# Nanobody variants against a DUF4280 domain-containing protein

The starting design was a nanobody that sat against a DUF4280 domain-containing protein from Actinomycetes, mainly through its CDR2 and CDR3 loops. All structures and binding effects described here were computed, and none was measured.

Target sequence: MPAVLTTGASIGCGHGGTVRLQPGQRTALVAGAAVLARGDLEGKPITNCGQTGPGFVPCTLVASVTGGASVTLRVGGRPALLATVTGLTNGNPPGVLTVLDPGQTSLSAT

Starting nanobody: EVQLVESGGGLVQPGRSLTLSCAASGFTFRNAAMGWYRQAPGKQRELVALIGDGIIYYADSVKGRFTISRDNAKNSIYLQMNSLRPEDTALYYCAKGDEDGSFDLLRYFAYWGQGTQVTVSS

The two are predicted to dock like this:
């Protein structure tokens, strides 16, 4: 079963950038970090994207989340986000979200 | 009426194993979120392990040593505790959450057993 994502996770853009995570709630914690739920990634900043140079637009925010919400686990009525999360950035070409580290292995869900 | 009855506690030496059992009745067991909590003297109650429909949790202090399992035919959950340490000494409680097929982390466990004592010492 995939791990549940928290603010302790590392999520990259695929071009060397990382998403700056912020919680949508601060009550449900795992390993001291807030659980991420559907809606928590969209619009979040991306820093240090290496997609530069003529004809490229670096990733600066998460544009969409396209998958990886739990069907069994919720946080305040919203599905928890899993290490299987997929999504796109605002870069050109768009980055594909990649979970580099889920940040914890204590809680898993489908 | 929801009833949860824990058993299997005892006194054991460090490094040994125990299996706790929780027999459940009074609700639809198959998809219920259930867990094991423990409370040591002078400490707050701690969630040790959780099992639900497509959900599993272990506290960092027990991960790799403890295994939660469910037997729907016997309406029971179990906690297999291996490599026991003195800091595992506590009163262990079985708990039940919502009967819903999904589980919300902001919910609390409303139903509790009376507990079974586990003591780990030389």

Residues are numbered sequentially along each chain, not by an antibody scheme. CDR2 ran alongside the target's C-terminal segment, with binder G54, I56 and Y58 pairing backbone to backbone with target T110, S108 and S106. Binder framework residues D60 and K63 added hydrogen bonds to target S106 and T105. CDR3 followed the target loop from T72 to G77 and set binder L105 into a hydrophobic patch. Each variant was made from, and compared with, the best design so far, called the reference.

## 1. S102P and R107A

In CDR3, binder S102 rested against target T72, while binder R107 had no persistent contact. The variant ranked better and became the reference, carrying both mutations forward. P102 lay against target R74, and binder F103 lost its contact with target L73. Proline may have stiffened the loop, or removing a positive charge may have helped, but the two effects were not separated.

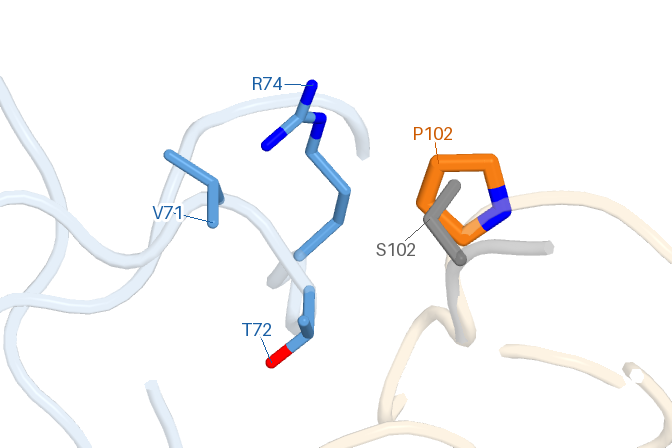
S102P beside target V71, T72 and R74, with the old side chain in gray, the new one in orange and target residues in blue. Dashes in these pictures mark polar contacts in a single prediction; a bond that most other predictions lack is treated as absent in the text.

## 2. P102V and L105T

Binder P102 touched target R74, and L105 sat among target A28, V35, L73, V75 and L107 while pairing with the R74 backbone. Predicted affinity decreased sharply, and the reference was kept. The variant could not be placed reliably on the target. A short, polar threonine would probably fill the hydrophobic patch poorly, although losing the proline may also have mattered.

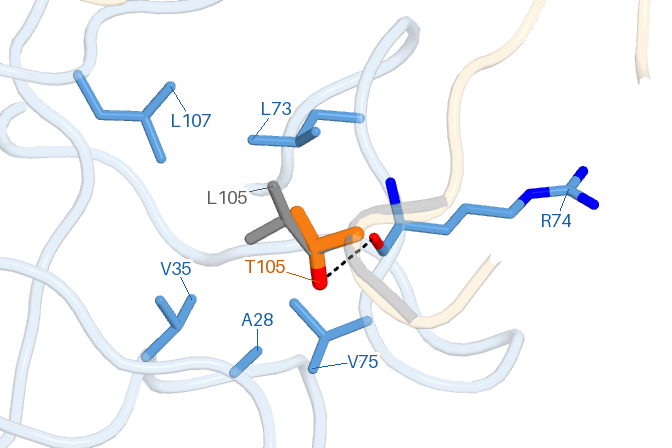
L105T with target A28, V35, L73, R74, V75 and L107.

## 3. Y58H

Binder Y58, in CDR2, used its backbone to hydrogen-bond with target S106. Histidine was predicted to stabilize the complex, and this variant became the reference. H58 made the same backbone bonds, so the contacts did not explain the gain.

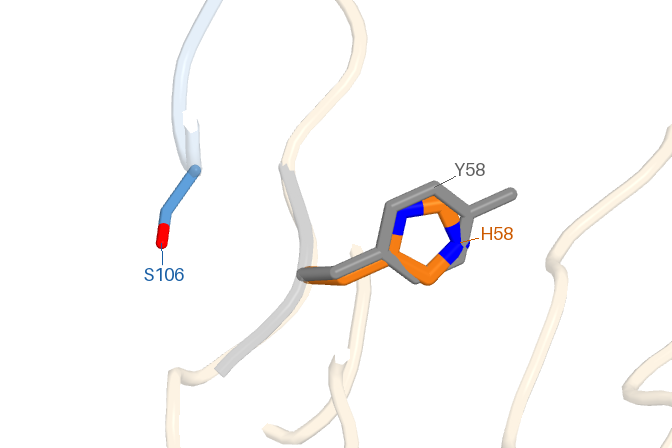
Y58H next to target S106.

## 4. D104I

Binder D104 lay along target R74, V75 and G76 and hydrogen-bonded to the backbone of G76 and G77. With isoleucine there, the design ranked far worse and was set aside. No dependable binding arrangement emerged. An aspartate side chain can accept hydrogen bonds from exposed backbone NH groups in a turn, and isoleucine's inability to do so was the likely cause.

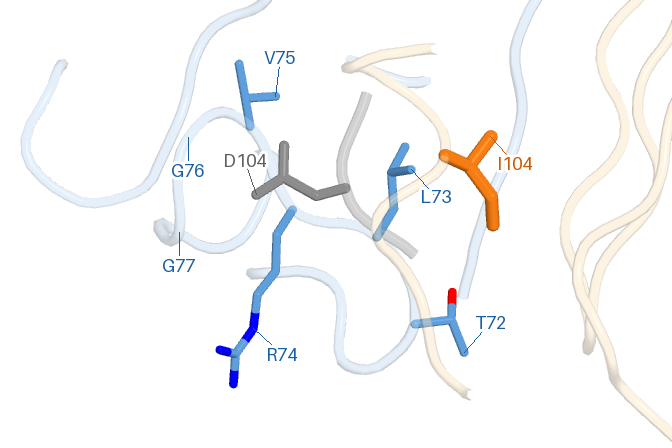
D104I overlaid on the earlier design's pose, with target residues T72 to G77.

## 5. Y57F and H58Y

Binder Y57 leaned on target S106 and L107, and H58 paired with the backbone of target S106. Predicted affinity decreased, so neither mutation was retained. F57 and Y58 reproduced the contacts of the residues they replaced. Because H58Y undid the favorable change in variant 3, it could account for the decline, leaving the value of the Y57 hydroxyl unresolved.

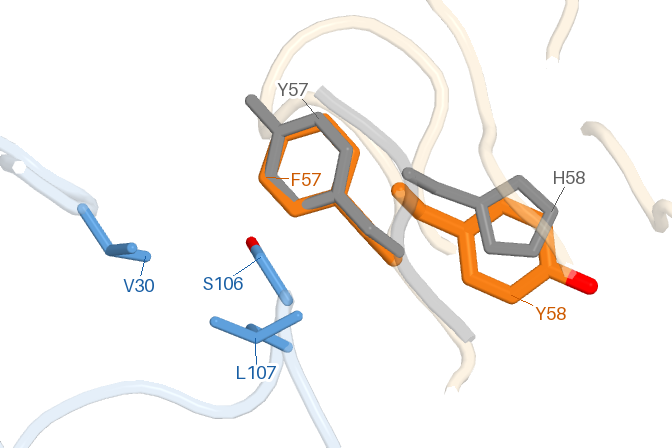
Y57F and H58Y with target V30, S106 and L107.

## 6. I55Q and Y57S

These CDR2 mutations replaced I55, which touched target T72 and L73, and Y57, which touched target S106 and L107. Together they were predicted to destabilize the complex greatly, and the reference stood. The modelled placement became uncertain. Both mutations plausibly removed nonpolar cover from target leucines, though their separate contributions were unknown.

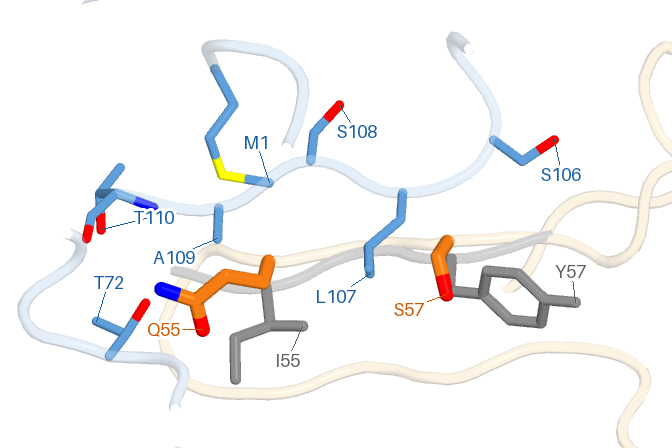
I55Q and Y57S overlaid on the earlier design's pose, with target M1, T72 and S106 to T110.

## 7. F103N and D104N

Binder F103 paired with the backbone of target T72 and R74, and its neighbor D104 bonded to the target turn at G76 and G77. The double asparagine variant ranked far worse and was dropped. Its structure was too uncertain for contacts to be assigned. Asparagine resembles aspartate in shape but lacks its charge, which may have weakened the hold on the turn. Losing the aromatic ring at 103 could also have unsettled CDR3.

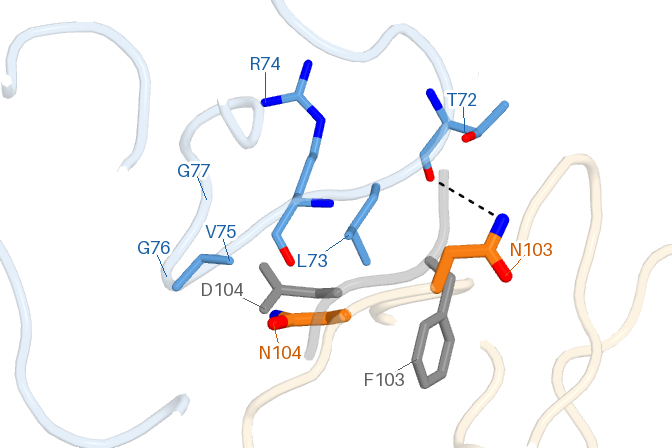
F103N and D104N along target residues T72 to G77.

## 8. G54F

The backbone of binder G54 hydrogen-bonded to target T72 and T110. Introducing phenylalanine caused a large decrease in predicted affinity, so glycine stayed. F54 kept the bond to T110 and rested against T72, but no longer hydrogen-bonded to it. Glycine permits close approach and unusual backbone angles, and a side chain here probably interfered with one or both.

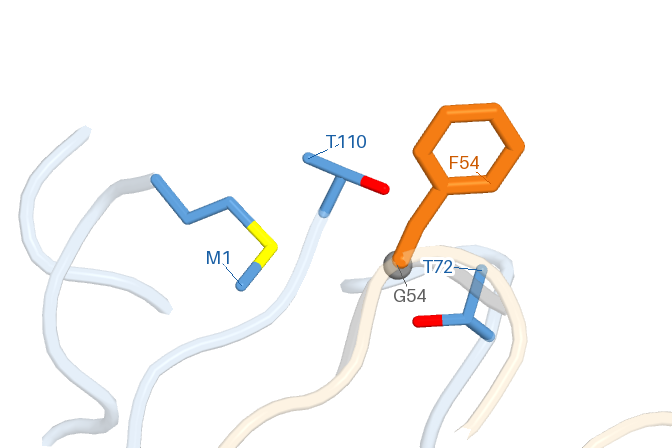
G54F with target M1, T72 and T110.

## 9. I55Y and I56S

Binder I55 contacted target T72 and L73, while I56 touched target M1 and paired with the backbone of target S108. The variant ranked worse and was not adopted. Y55 kept the old contacts and also reached target A109, whereas S56 kept the backbone bond but lost M1. Reduced nonpolar contact at 56 was a plausible cause, although the bulkier tyrosine may have carried its own cost.

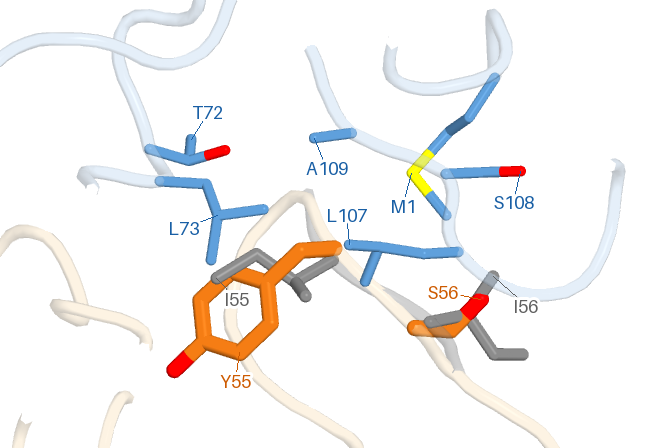
I55Y and I56S with target M1, T72, L73 and L107 to A109.

## 10. F103T and L105E

In the reference, binder F103 made backbone bonds to target T72 and R74, and L105 occupied the hydrophobic patch. Predicted affinity fell steeply, leaving the reference in place. The prediction gave no trustworthy pose. Burying a glutamate among nonpolar side chains is costly and likely contributed, but the effect of F103T could not be separated from it.

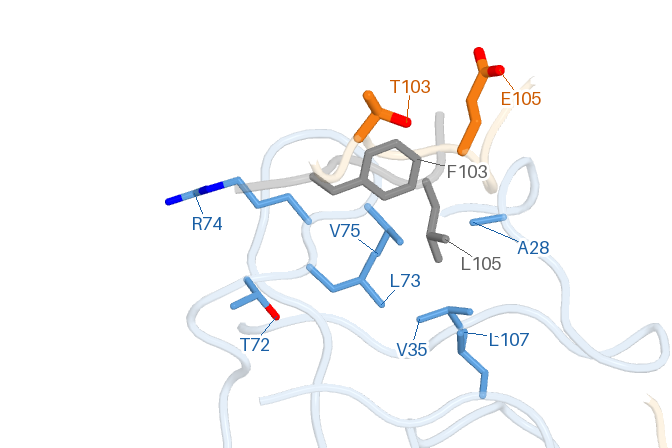
F103T and L105E with target A28, V35, T72 to V75 and L107.

## 11. G54V

Valine replaced binder G54, whose backbone linked target T72 and T110. This single mutation was predicted to destabilize the complex severely and was discarded. The nanobody had no well-defined position on the target. Together with G54F, the result suggested that the site was sensitive even to side chains much smaller than an aromatic ring.

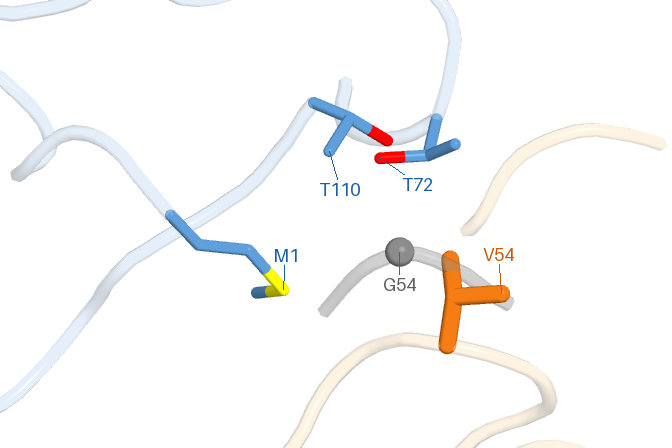
G54V with target M1, T72 and T110.

## 12. F103Y

Binder F103 engaged target T72 and R74 through its backbone alone. Tyrosine left predicted affinity essentially unchanged, and the reference kept phenylalanine. Y103 made the same bonds, consistent with an added hydroxyl that neither found a partner on the target nor disturbed the loop.

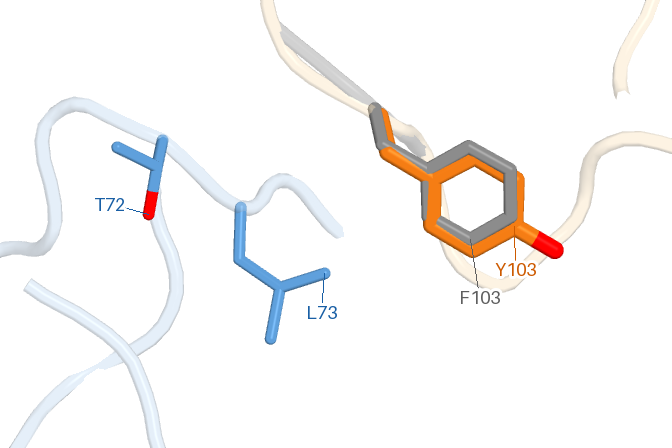
F103Y beside target T72 and L73.

## 13. L106Q

Binder L106 lay against target T27, A28, V75 and G76, at the edge of the hydrophobic patch. The glutamine variant ranked about level with the reference and did not replace it. Q106 hydrogen-bonded to target Q25 and T27 and still touched V75, but no longer met A28 or G76. New polar bonds apparently offset the lost packing.

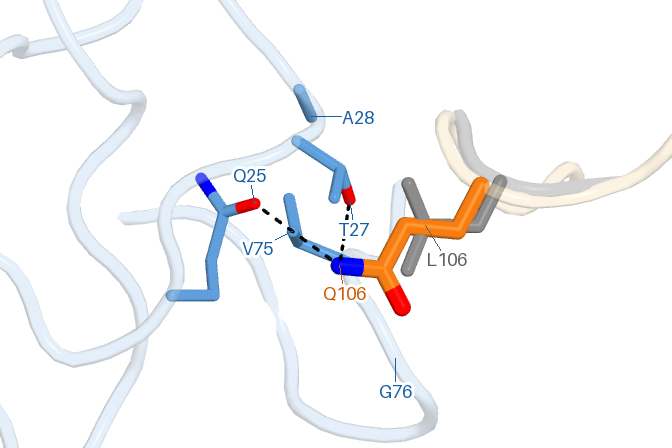
L106Q with target Q25, T27, A28, V75 and G76.

## 14. L106Y and Y108E

Binder L106, which contacted target T27, A28, V75 and G76, was mutated together with binder Y108, which had no lasting contact. Predicted affinity increased, and both mutations entered the reference. Y106 preserved the leucine's contacts and also touched and hydrogen-bonded to target Q25, while E108 found no steady partner. Combining packing with a polar bond offered a reasonable explanation, although an indirect contribution from E108 remained possible.

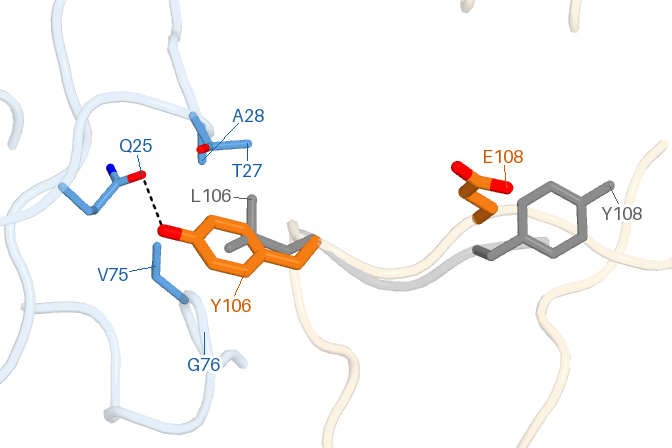
L106Y and Y108E with target Q25, T27, A28, V75 and G76.

## 15. P102T and Y106N

In the new reference, binder P102 touched target T72 and R74, and Y106 spanned target Q25, T27, A28, V75 and G76. The variant ranked worse and was not carried forward. T102 touched T72 and hydrogen-bonded to R74, but N106 only grazed the target. Binder F109 gained contact with target G76, while binder H58 and K63 lost their bonds to target S106 and T105. Asparagine may have been too short to replace tyrosine, and the distant losses suggested a shift that either mutation could have caused.

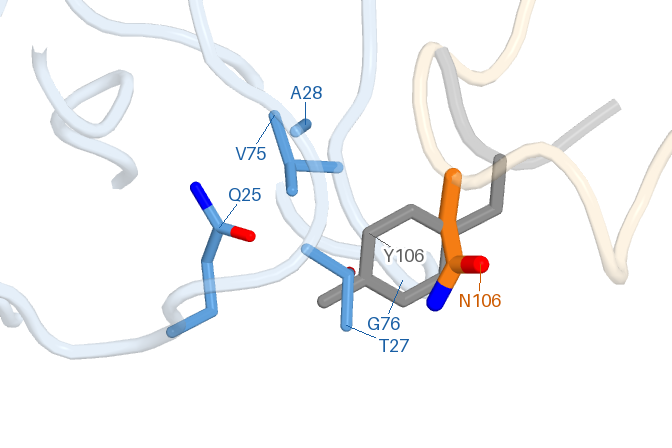
Y106N with target Q25, T27, A28, V75 and G76.

## 16. I56M

Binder I56 rested on target M1 and paired with the backbone of target S108. Methionine was predicted to have little effect on the stability of the complex, so isoleucine remained. M56 retained both interactions, suggesting that the exact shape of this nonpolar side chain was not critical.

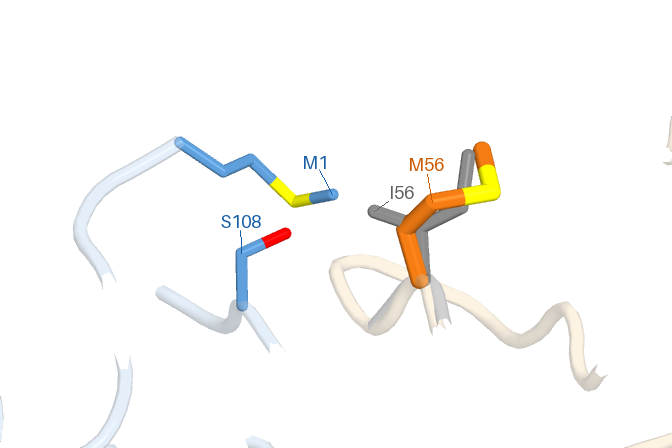
I56M with target M1 and S108.

## 17. G54Y and Y57L

Binder G54 bonded to target T72 and T110, and Y57 lay over target S106 and L107. Mutating the pair produced a far worse ranking, and the reference was unchanged. Y54 touched T72 but made neither hydrogen bond. L57 kept the tyrosine's contacts, while binder L105 lost touch with target L107. The earlier single mutations of G54 pointed to that position as the likelier cause, without clearing Y57L.

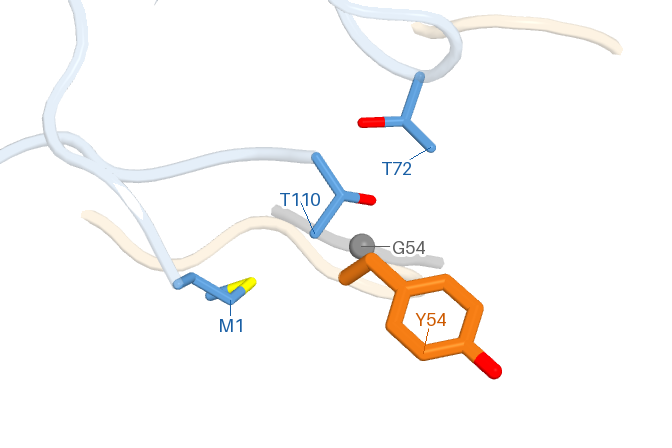
G54Y with target M1, T72 and T110.

## 18. Y106P

Binder Y106 hydrogen-bonded to target Q25 and covered T27, A28, V75 and G76. Proline was predicted to destabilize the complex and was not kept. P106 reached only T27. In addition, binder D104 stopped packing against target V75 and G76, and binder L105 lost target V35. The small, constrained ring probably both reduced coverage and distorted the neighboring backbone.

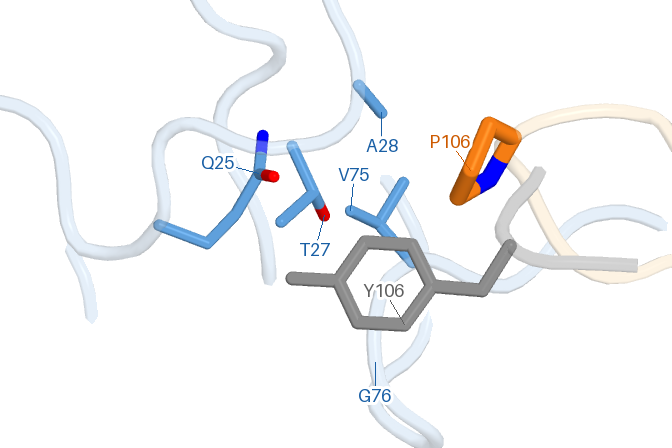
Y106P with target Q25, T27, A28, V75 and G76.

## 19. G54S and L105R

Binder G54 made backbone bonds to target T72 and T110, and L105 nestled among target A28, V35, L73, V75 and L107. Predicted affinity decreased greatly, and the reference held. No credible pose was obtained. A long, charged arginine was presumably ill suited to the nonpolar patch, and serine may have disturbed position 54, but neither was tested alone.

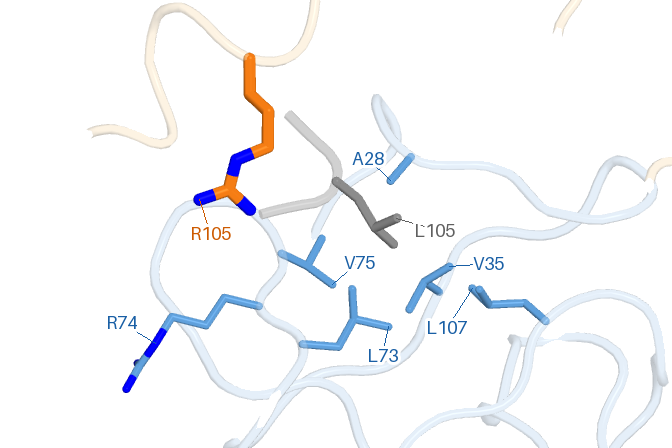
L105R overlaid on the earlier design's pose, with target A28, V35, L73, R74, V75 and L107.

## The best-ranked design

Variant 14 was the best overall and ranked far better than the starting design. It carried Y58H, S102P, L106Y, R107A and Y108E, and its interface was predicted with confidence.

Final nanobody: EVQLVESGGGLVQPGRSLTLSCAASGFTFRNAAMGWYRQAPGKQRELVALIGDGIIYHADSVKGRFTISRDNAKNSIYLQMNSLRPEDTALYYCAKGDEDGPFDLYAEFAYWGQGTQVTVSS

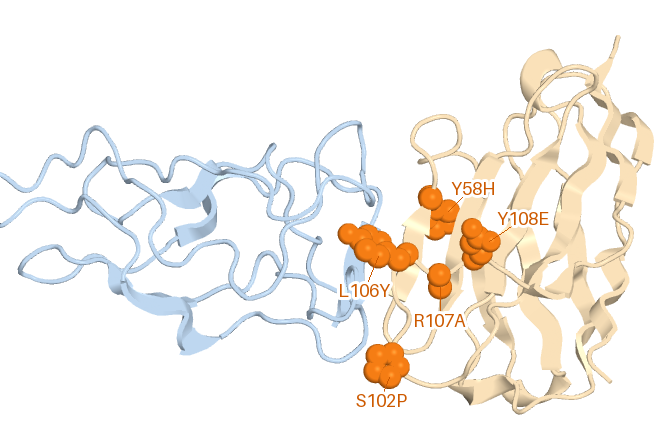
The final complex, with the target in pale blue, the binder in pale orange and side chains that differ from the start as orange spheres.

## What this target wants from a binder

The predictions favored backbone pairing along both the target's C-terminal segment and its T72 to G77 loop. In CDR2, they favored glycine at binder position 54, nonpolar bulk at 55 and 57, and isoleucine or methionine at 56. Histidine outranked tyrosine at 58 for reasons the contacts did not reveal.

In CDR3, the favored pattern was phenylalanine or tyrosine at 103, aspartate at 104 to bond with the target's glycine turn, and leucine at 105 to fill the hydrophobic patch. Position 106 accepted leucine or glutamine, and the best design had a tyrosine that both packed and bonded to target Q25. Support for that tyrosine and for binder P102, A107 and E108 came largely from paired mutations.

The predictions argued against replacing binder G54 or D104 and against proline at 106. They also disfavored polar or charged residues at 105 and small polar residues at 56, 57 and 103, although these appeared only alongside other mutations.